# Designing a minibinder against homoserine kinase

Our target was homoserine kinase from Eubacteriales: MNKFRYIDRDILCKYDLSEEFFAKLSLEIEDIIPLRKVFVLLTNEGKKILKLIDSSEERILFINEALNYIYKEYNDVLSYYVNKDGKIVHHFRENTYVLLDMIEGREATFTNPIEIEMCAKSIANMHKASKGIFNKLNGDIVKGNLGEYLPYQFNKAKEDLDNIKEYVKRFRHKDEFDKIFLENVDNNIYQIQKAIELLAMCEYNSMLEDFNKRVLCHNDLAHHNFIIDGDRVKIIDFDYCKIDTRAVDVANYVIRVIKNSYYDISKFKLVLDSYNSIEKLSKQEIKLIYSIISFPRDFVTIVRDYYYKQKKWDYEVFLNRLNDKISNENYRKDLIENFIVEMNQYFY

We began with this minibinder: MSEEEKKELEKQLREALKIFKEKAKEAKKRIEERKAKGETPKSEKENKKDEKQYKRYLRYQAAARYYIKGLQDPEKSDQYAELAALALVVYRD

Co-folded model of the target and the binder:
């Protein structure tokens, strides 16, 4: 642990990273550079990322098996480094770590239409490469790593908002979050009901039964999980990946692209057009994407975070996040209403 | 989708179109009444809300007419029936 900056030493002490641990990695560590919640290791075998993981070893093995499966046809993903002993998972004290090779490049931006298109095509190629994965992996491993059942999730969200609404109405002294919540909850319950109805119209269960359309979904398609190097895009951070219908992943990517640009319909169409240039989405998949985007995910999430005590934030953080979601509500509604007349061009 | 189902969708769209026309007219009327009384910061804020509602219901009318026309086209009616059913969910108050 030579020549670390004093800031770096504070982080290393917090995670109790020592030469004993580094010896167990079977690598010669020349330097360590902290970067957010990972460490960049300068090693005799090049740069590695040491990543703390919260998931089980079984979950990591699923991710590794899934990435190995798609690598045959799509190799622009960041896979786990396998050390000389064949190990992927490294236990030290109370923590579990994985290693990854360092990827050169920069994070994508969703303000650049060219990069939106590049990332959409990369997602399509990843989904295409993962066709058949549901039947090819061990059934016990797959069973534990399926995507969520959307009809249940939408109904549970509606039930949660109804229950929270009744509790908040009984408060004698309402804070500002409570007041804004009560002003907006009925509209959001209604939007959930609409999303449930739209979901019922897309043959969702038939998509789940179509094993060729159950693919590896990344489930966290934020801009920082795409690394651009020239004409290539690598996808990183599969911590949330599941086997699911591909339309779920497309909807998640669309939301990440548009929610901070006033729900720009041209970016939504750019994603669909770019994805369709590699793998055409069926009309039922377009309807599913529309149902998912129609669901008020951000409002439901912040309300659950606050009232169910899911985060340890200061009150002002909760209030600011709620206000941000409310300030964008009309743009989301306009997108939903305006896209319905554009949807015709995507029905093949 | 059956021809009877398509006729039911068209009926529902025409009923919605009547409602959208009425709501647009009401919003326009409120704007005109406030302007006749003279503009204040408060009345200008309320007129911005009603102008948004007016434009919204004009869009809804255009969409309803779009789907009604599509349902009447023998070559396109099946595709437009699917879209019309979705639109009725989305535009419902």
């Amino acid at each position: 642990m030579n020549k670390f900056r004093y800031i770096d030493r504070d982080i290393l002490c917090k995670y109790d990273l020592s030469e004993e641990f580094f010896a167990k990695l079977s690598l010669e560590i020349e330097d360590i550079i902290p970067l957010r919640k990972v460490f960049v290791l300068l090693t005799n075998e090049g740069k590695k990322i040491l990543k703390l993981i919260d998931s089980s070893e079984e979950r990591i093995l699923f991710i590794n098996e899934a990435l190995n499966y798609i690598y045959k046809e799509y190799n622009d993903v960041l896979s786990y480094y396998v050390n000389k002993d064949g190990k992927i998972v490294h236990h030290f004290r109370e923590n579990t770590y994985v290693l990854l090779d360092m990827i050169e490049g920069r994070e994508a931006t969703f303000t650049n239409p060219i990069e939106i298109e590049m990332c959409a095509k990369s997602i399509a190629n990843m989904h295409k490469a993962s066709k058949g994965i549901f039947n090819k992996l061990n059934g016990d491993i797959v069973k534990g790593n399926l995507g969520e059942y959307l009809p249940y999730q939408f109904n549970k969200a509606k039930e949660d908002l109804d229950n929270i609404k009744e509790y908040v109405k009984r408060f004698r002294h309402k804070d500002e979050f409570d007041k804004i919540f009560l002003e907006n909850v009925d509209n959001n319950i209604y939007q959930i009901q609409k999303a449930i109805e739209l979901l019922a119209m897309c043959e969702y269960n038939s998509m789940l039964e179509d094993f060729n359309k159950r693919v590896l979904c990344h489930n966290d398609l934020a801009h920082h999980n795409f690394i651009i190097d020239g004409d290539r895009v690598k996808i990183i951070d599969f911590d949330y990946c599941k086997i699911d219908t591909r339309a779920v992943d497309v909807a998640n990517y669309v939301i990440r692209v548009i929610k901070n640009s006033y729900y720009d319909i041209s970016k939504f169409k750019l994603v669909l057009d770019s994805y369709n240039s590699i793998e055409k989405l069926s009309k039922q998949e377009i309807k599913l994407i529309y149902s998912i985007i129609s669901f008020p995910r951000d409002f439901v999430t912040i309300v659950r975070d606050y009232y169910y005590k899911q985060k340890k934030w200061d009150y002002e953080v909760f209030l600011n996040r709620l206000n941000d979601k409310i300030s964008n509500e009309n743009y989301r509604k306009d997108l939903i209403e305006n896209f319905i007349v554009e949807m015709n061009q995507y029905f093949y | 989708m059956s021809e009877e189902e398509k006729k039911e969708l068209e009926k529902q769209l025409r009923e919605a179109l009547k409602i959208f026309k009425e709501k647009a007219k009401e919003a326009k009327k409120r704007i005109e009444e406030r302007k006749a009384k003279g503009e204040t910061p408060k009345s200008e804020k309320e007129n911005k809300k009603d102008e948004k509602q007016y434009k919204r219901y004009l869009r809804y009318q255009a969409a309803a007419r779009y789907y009604i026309k599509g349902l009447q086209d023998p070559e396109k009616s099946d595709q437009y029936a699917e879209l019309a059913a979705l639109a009725l969910v989305v535009y419902r108050d």

Every structure and outcome here is a computed prediction, plausible but never measured.

## Around the target's Ile340

The first candidate gave the binder arginine in place of Lys23, isoleucine in place of Leu83 and glutamine in place of Ala85. Its interface was likely better than the starting one, and it became the incumbent, the base for further mutations until beaten. Leu83 had rested against the target's Met343, Asn344 and Phe347. Ile83 kept these and added target Ile340, which binder Ala87 also reached as Leu86 let go. Arg23 made no lasting contact and Gln85 only grazed the target, so isoleucine's different branching seemed the likeliest cause, though it was not tested alone.

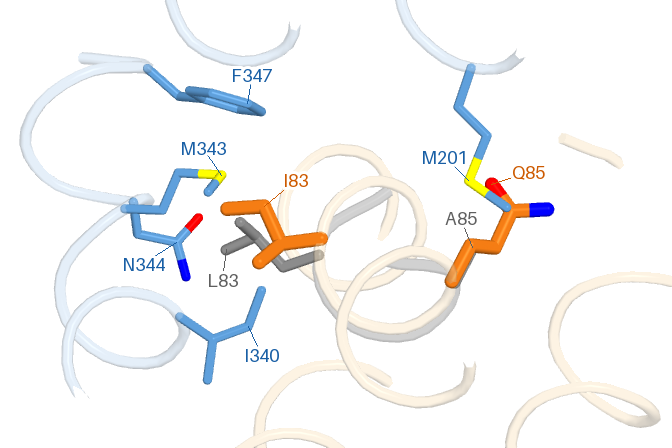
Isoleucine in place of Leu83 and glutamine in place of Ala85 near target Met201, Ile340 and Phe347, with old side chains gray, new ones orange and target residues blue. Only one of the repeated predictions is pictured each time, with dashes for its possible hydrogen bonds; the text counts only contacts that most of the models share.

Next came lysine in place of Tyr66, isoleucine in place of Tyr67 and aspartate in place of Glu82. Incorporating them was predicted to reduce affinity sharply. The tyrosines had touched target Val341 and hydrogen-bonded to the target's Ile340 backbone, respectively, while Glu82 had paired with target Lys283 and Lys287. No reliable pose emerged, so we could only suspect the charge beside a valine, the lost hydrogen bond or the shorter acid.

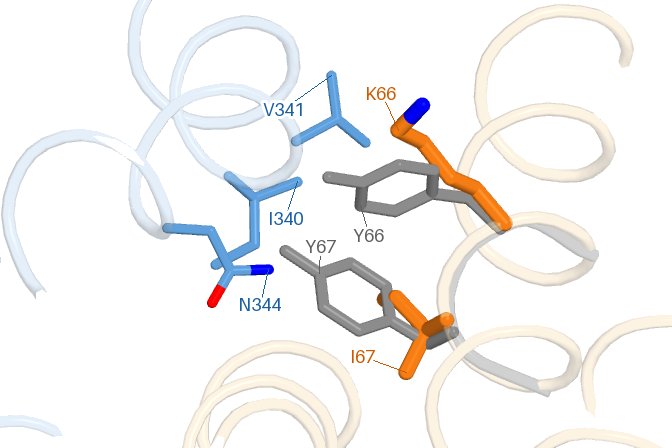
Lysine in place of Tyr66 and isoleucine in place of Tyr67, overlaid on the earlier pose beside target Ile340 and Val341.

With methionine in place of Tyr60, tyrosine in place of Val90 and arginine in place of Tyr91, modelled binding weakened greatly. Val90 had nestled among the target's Leu198, Tyr290 and Ile336, and both original tyrosines had hydrogen-bonded to target Glu337. The new arrangement was uncertain, but a ring may have been too large for the valine's pocket.

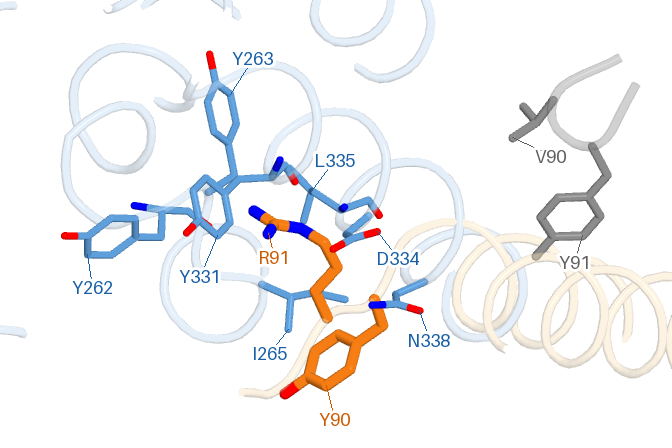
Tyrosine in place of Val90 and arginine in place of Tyr91, overlaid on the earlier pose, with target Tyr262, Tyr331 and Asp334.

## Helix 2 and the target's acidic residues

When introduced together, arginine in place of Lys52, lysine in place of Arg59, leucine in place of Ile83 and glutamine in place of Arg92 severely impaired predicted binding. The pose shifted. Lys59 kept arginine's salt bridge to target Glu337 but not to Asp334, neutral Gln92 lost the bridge to target Glu197, and Leu83 left target Ile340 and Met343. Position 52 stayed marginal, so lost charge pairing and looser packing probably shared the blame.

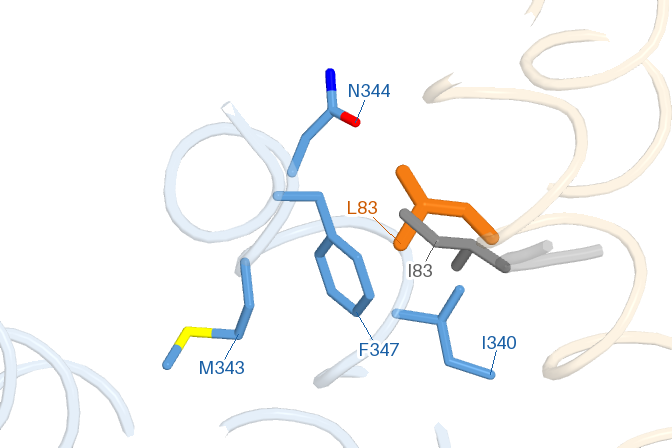
Leucine in place of Ile83, beside target Ile340, Met343 and Phe347.

Another candidate carried proline in place of Arg56, glutamate in place of Arg59, and leucine in place of both Tyr80 and Ile83. Its interface was likely far worse than the incumbent's. Positions 56, 59 and 80 all disengaged, and Leu83 again missed target Ile340 and Met343. Proline tends to break helices, and glutamate put a negative charge where arginine had paired with two target acids. Either could have loosened helix 2.

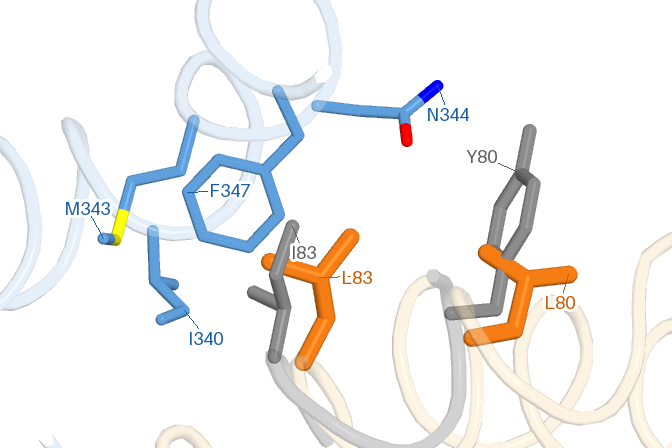
Leucine in place of Ile83 and Tyr80, near target Met343, Asn344 and Phe347.

Incorporating methionine in place of Arg59, valine in place of Ala63, and lysine in place of both Glu82 and Leu86 was expected to cut affinity steeply. The binder moved to another surface, where Met59 lay against target Tyr15 and Lys86 paired with target Asp31. Glu82 and Leu86 had both contacted target Lys287, so the original site plausibly repelled the new lysines.

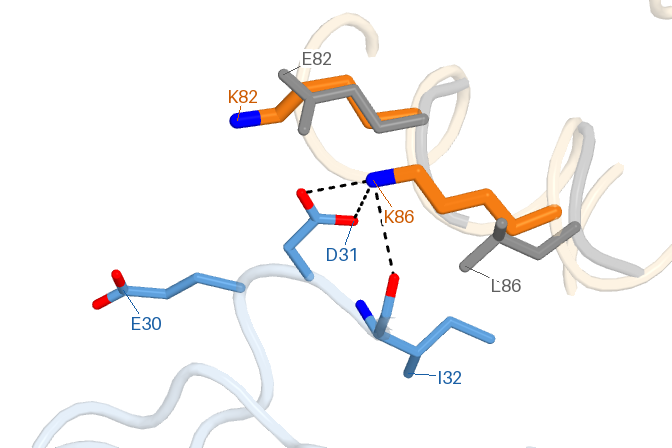
Lysine in place of Leu86 and Glu82 near target Glu30, Asp31 and Ile32, with the old binder overlaid on the new pose.

## Along helix 3

With tryptophan in place of Arg56, phenylalanine in place of Gln85 and tyrosine in place of Val89, computed binding fell a long way. Arg56 had sat near the like charge of target Lys333, Gln85 had brushed target Met201, and Val89 had fitted against target Lys194, Glu197 and Leu198. Three aromatic side chains may have crowded the interface, but there was no trustworthy pose to check.

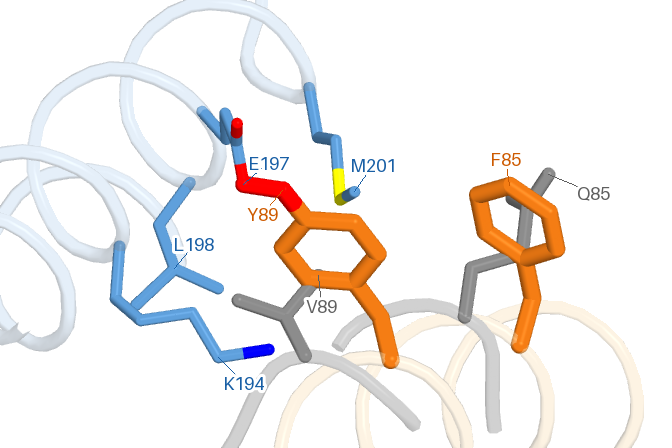
Tyrosine in place of Val89 and phenylalanine in place of Gln85, near target Lys194, Leu198 and Met201.

Introduced into the incumbent, alanine in place of Lys52, phenylalanine in place of Tyr66, valine in place of Gln79 and glycine in place of Ala87 had essentially no effect on predicted binding, and were not kept. Phe66 still covered target Val341, suggesting that the hydroxyl was dispensable. Val79 added contacts with target Asn344 and Tyr348, whereas Gly87 nearly lost target Ile340 and Ala52 gave up a faint contact. Gains and losses may have cancelled.

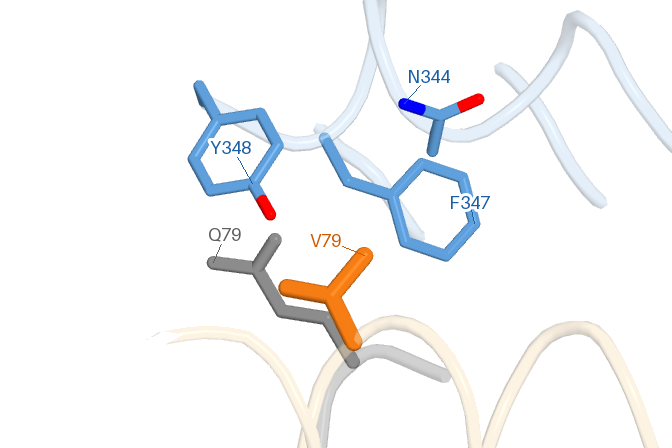
Valine in place of Gln79, beside target Asn344, Phe347 and Tyr348.

Then came asparagine in place of Gln85, leucine in place of Tyr91, isoleucine in place of Arg92 and alanine in place of Asp93. This interface was likely much poorer than the incumbent's. Tyr91 had lain across target Glu337 and Ile340, while the Arg92 side chain had bonded to target Tyr190 and Glu197. Hydrocarbon side chains cannot supply such polar links, which may be why the binder could not be placed reliably.

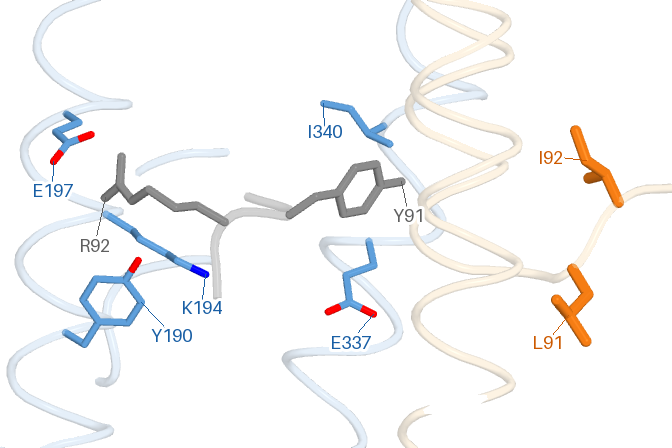
Isoleucine in place of Arg92 and leucine in place of Tyr91, overlaid on the earlier pose near target Tyr190, Glu197 and Glu337.

Incorporating tyrosine in place of Arg56, glutamine in place of both Tyr66 and Val90, and histidine in place of Tyr80 lowered predicted affinity drastically. Tyr66 had leaned on target Val341 and Tyr80 on target Asn344, but the new contacts were unresolved. Gln90 would have brought a longer, polar side chain to a largely hydrophobic pocket. Like the earlier tyrosine, it may have fitted poorly there.

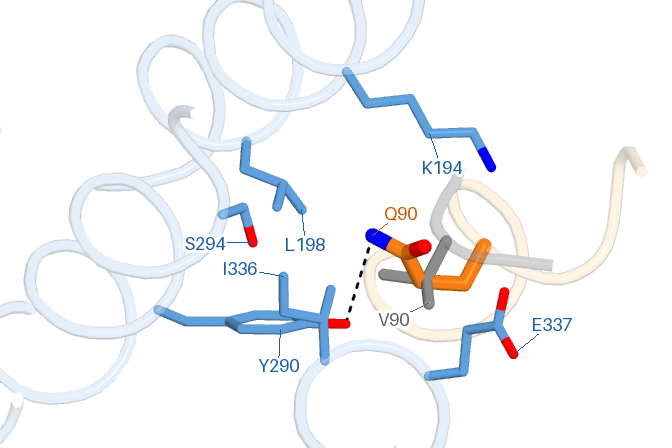
Glutamine in place of Val90, among target Leu198, Tyr290 and Ile336.

## The flanks and centre of the site

With arginine in place of Tyr60 and glycine in place of Gln79, modelled binding improved, and this candidate became the incumbent. Arg60 turned a hydrogen bond with target Glu337 into a salt bridge, although it sat near target Lys333 and binder Arg59 lost its own bridge to that glutamate. Gly79 only skimmed target Phe347, where glutamine had packed. Elsewhere, binder Tyr67 settled against target Ile340 and binder Glu82 bonded to target Gln284. The contacts did not reveal which mutation helped.

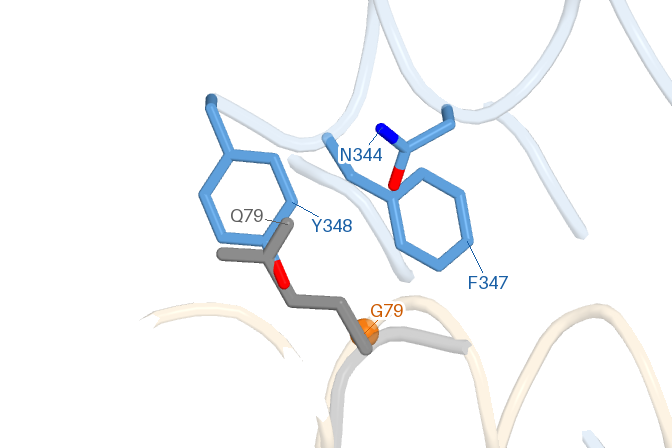
Glycine in place of Gln79, beside target Asn344, Phe347 and Tyr348.

When added to that binder, glutamine in place of Lys49, tryptophan in place of Lys52, valine in place of Tyr66 and isoleucine in place of Tyr67 improved predicted binding, and all were carried forward. The lysines had made little contact. Now Gln49 hydrogen-bonded to target Asn330, while Trp52 spread across target Asn330, Lys333 and Asp334 and bonded to the aspartate. Tryptophan offers both a broad face and a hydrogen-bond donor, which may have suited this polar surface. Val66 retained target Val341, while Ile67 lost most of tyrosine's contacts. Its presence here suggested that Lys66 or Asp82 had mattered more in the second candidate.

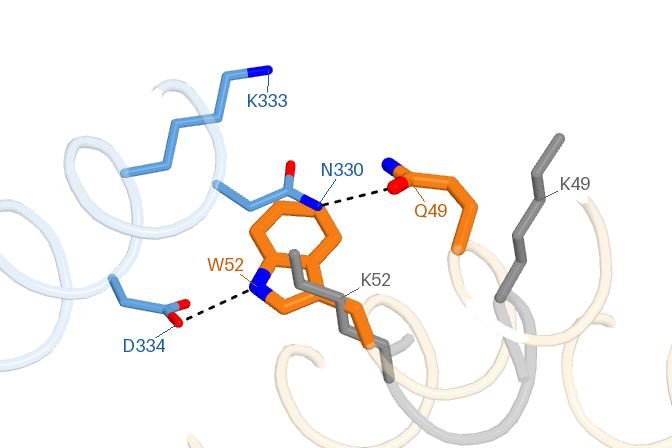
Tryptophan in place of Lys52 and glutamine in place of Lys49, beside target Asn330, Lys333 and Asp334.

The next candidate had tyrosine in place of both Arg59 and Ala87, lysine in place of Leu86 and glutamate in place of Asp93. Its interface was likely far inferior to the incumbent's, with no dependable pose. Leu86 had met target Leu198, Met201 and Met343, an oily setting for a charge, and little Ala87 had sat directly against target Ile340. Charge burial and crowding were both plausible, as was losing Arg59's bridge to target Asp334.

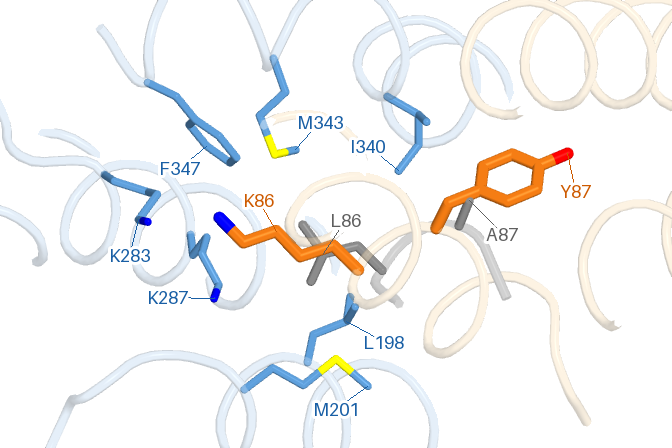
Lysine in place of Leu86 and tyrosine in place of Ala87, overlaid on the earlier pose near target Leu198, Lys287 and Ile340.

## The binder's C-terminal end

Incorporating valine in place of both Ala63 and Tyr91, with glutamine in place of Arg92, was predicted to reduce affinity. Val63 gained packing against target Ile340 and Val341. But Val91 scarcely reached target Glu337 and Ile340, and Gln92 lost arginine's bonds to target Tyr190, Lys194 and Glu197. Those losses apparently outweighed the gain.

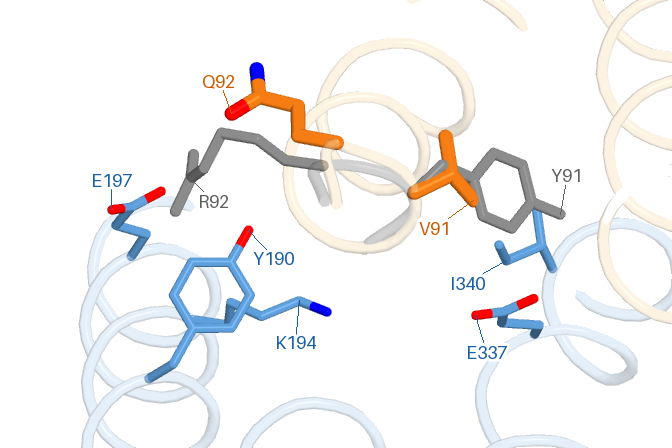
Glutamine in place of Arg92 and valine in place of Tyr91, near target Tyr190, Glu197 and Glu337.

With tyrosine in place of Trp52, glutamine in place of Gly79, proline in place of Val89 and phenylalanine in place of Arg92, computed binding weakened severely. Tyr52 preserved much of tryptophan's contact, but Gln79 lost glycine's backbone hydrogen bond to target Tyr348. Pro89 gave up valine's packing around target Leu198, and Phe92 could not pair with target Glu197. The damage probably lay mostly at this end of the binder.

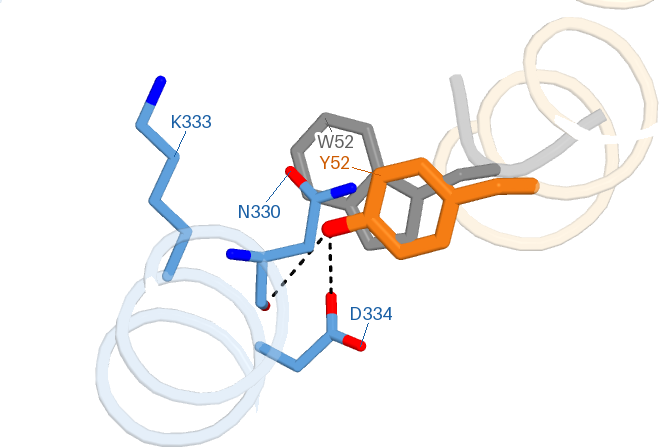
Tyrosine in place of Trp52, beside target Asn330, Lys333 and Asp334.

## The whole interface

The best design was the twelfth candidate, predicted to bind far better than the start through a confidently modelled interface. It had acquired Arg23, Gln49, Trp52, Arg60, Val66, Ile67, Gly79, Ile83 and Gln85.

Its sequence was: MSEEEKKELEKQLREALKIFKERAKEAKKRIEERKAKGETPKSEKENKQDEWQYKRYLRRQAAARVIIKGLQDPEKSDGYAEIAQLALVVYRD

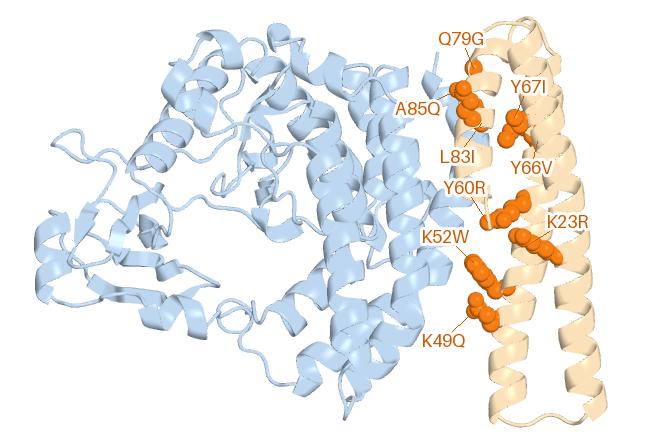
The final complex, with the target pale blue, the binder pale orange and side chains that differ from the start as orange spheres.

So what did this target want? Mutations always came in groups, so each preference is an inference. On the binder's helix 3, the predictions favored a compact hydrophobic face of Ile83, Leu86, Ala87, Val89 and Val90, covering the surface around target Leu198 and Ile340. They favored polar anchors around it: binder Glu82 for target Lys283 and Lys287, binder Tyr91 for target Glu337, and binder Arg92 for target Tyr190 and Glu197.

On helix 2, they favored arginines at 56, 59 and 60 facing target Asp334 and Glu337, Gln49 and Trp52 reaching target Asn330, and a hydrophobic side chain at 66. They disfavored candidates with lysine at 82 or 86, bulky rings at 87, 89 or 90, glutamine at 90, proline in either contacting helix, or a replacement for Arg59, Tyr91 or Arg92.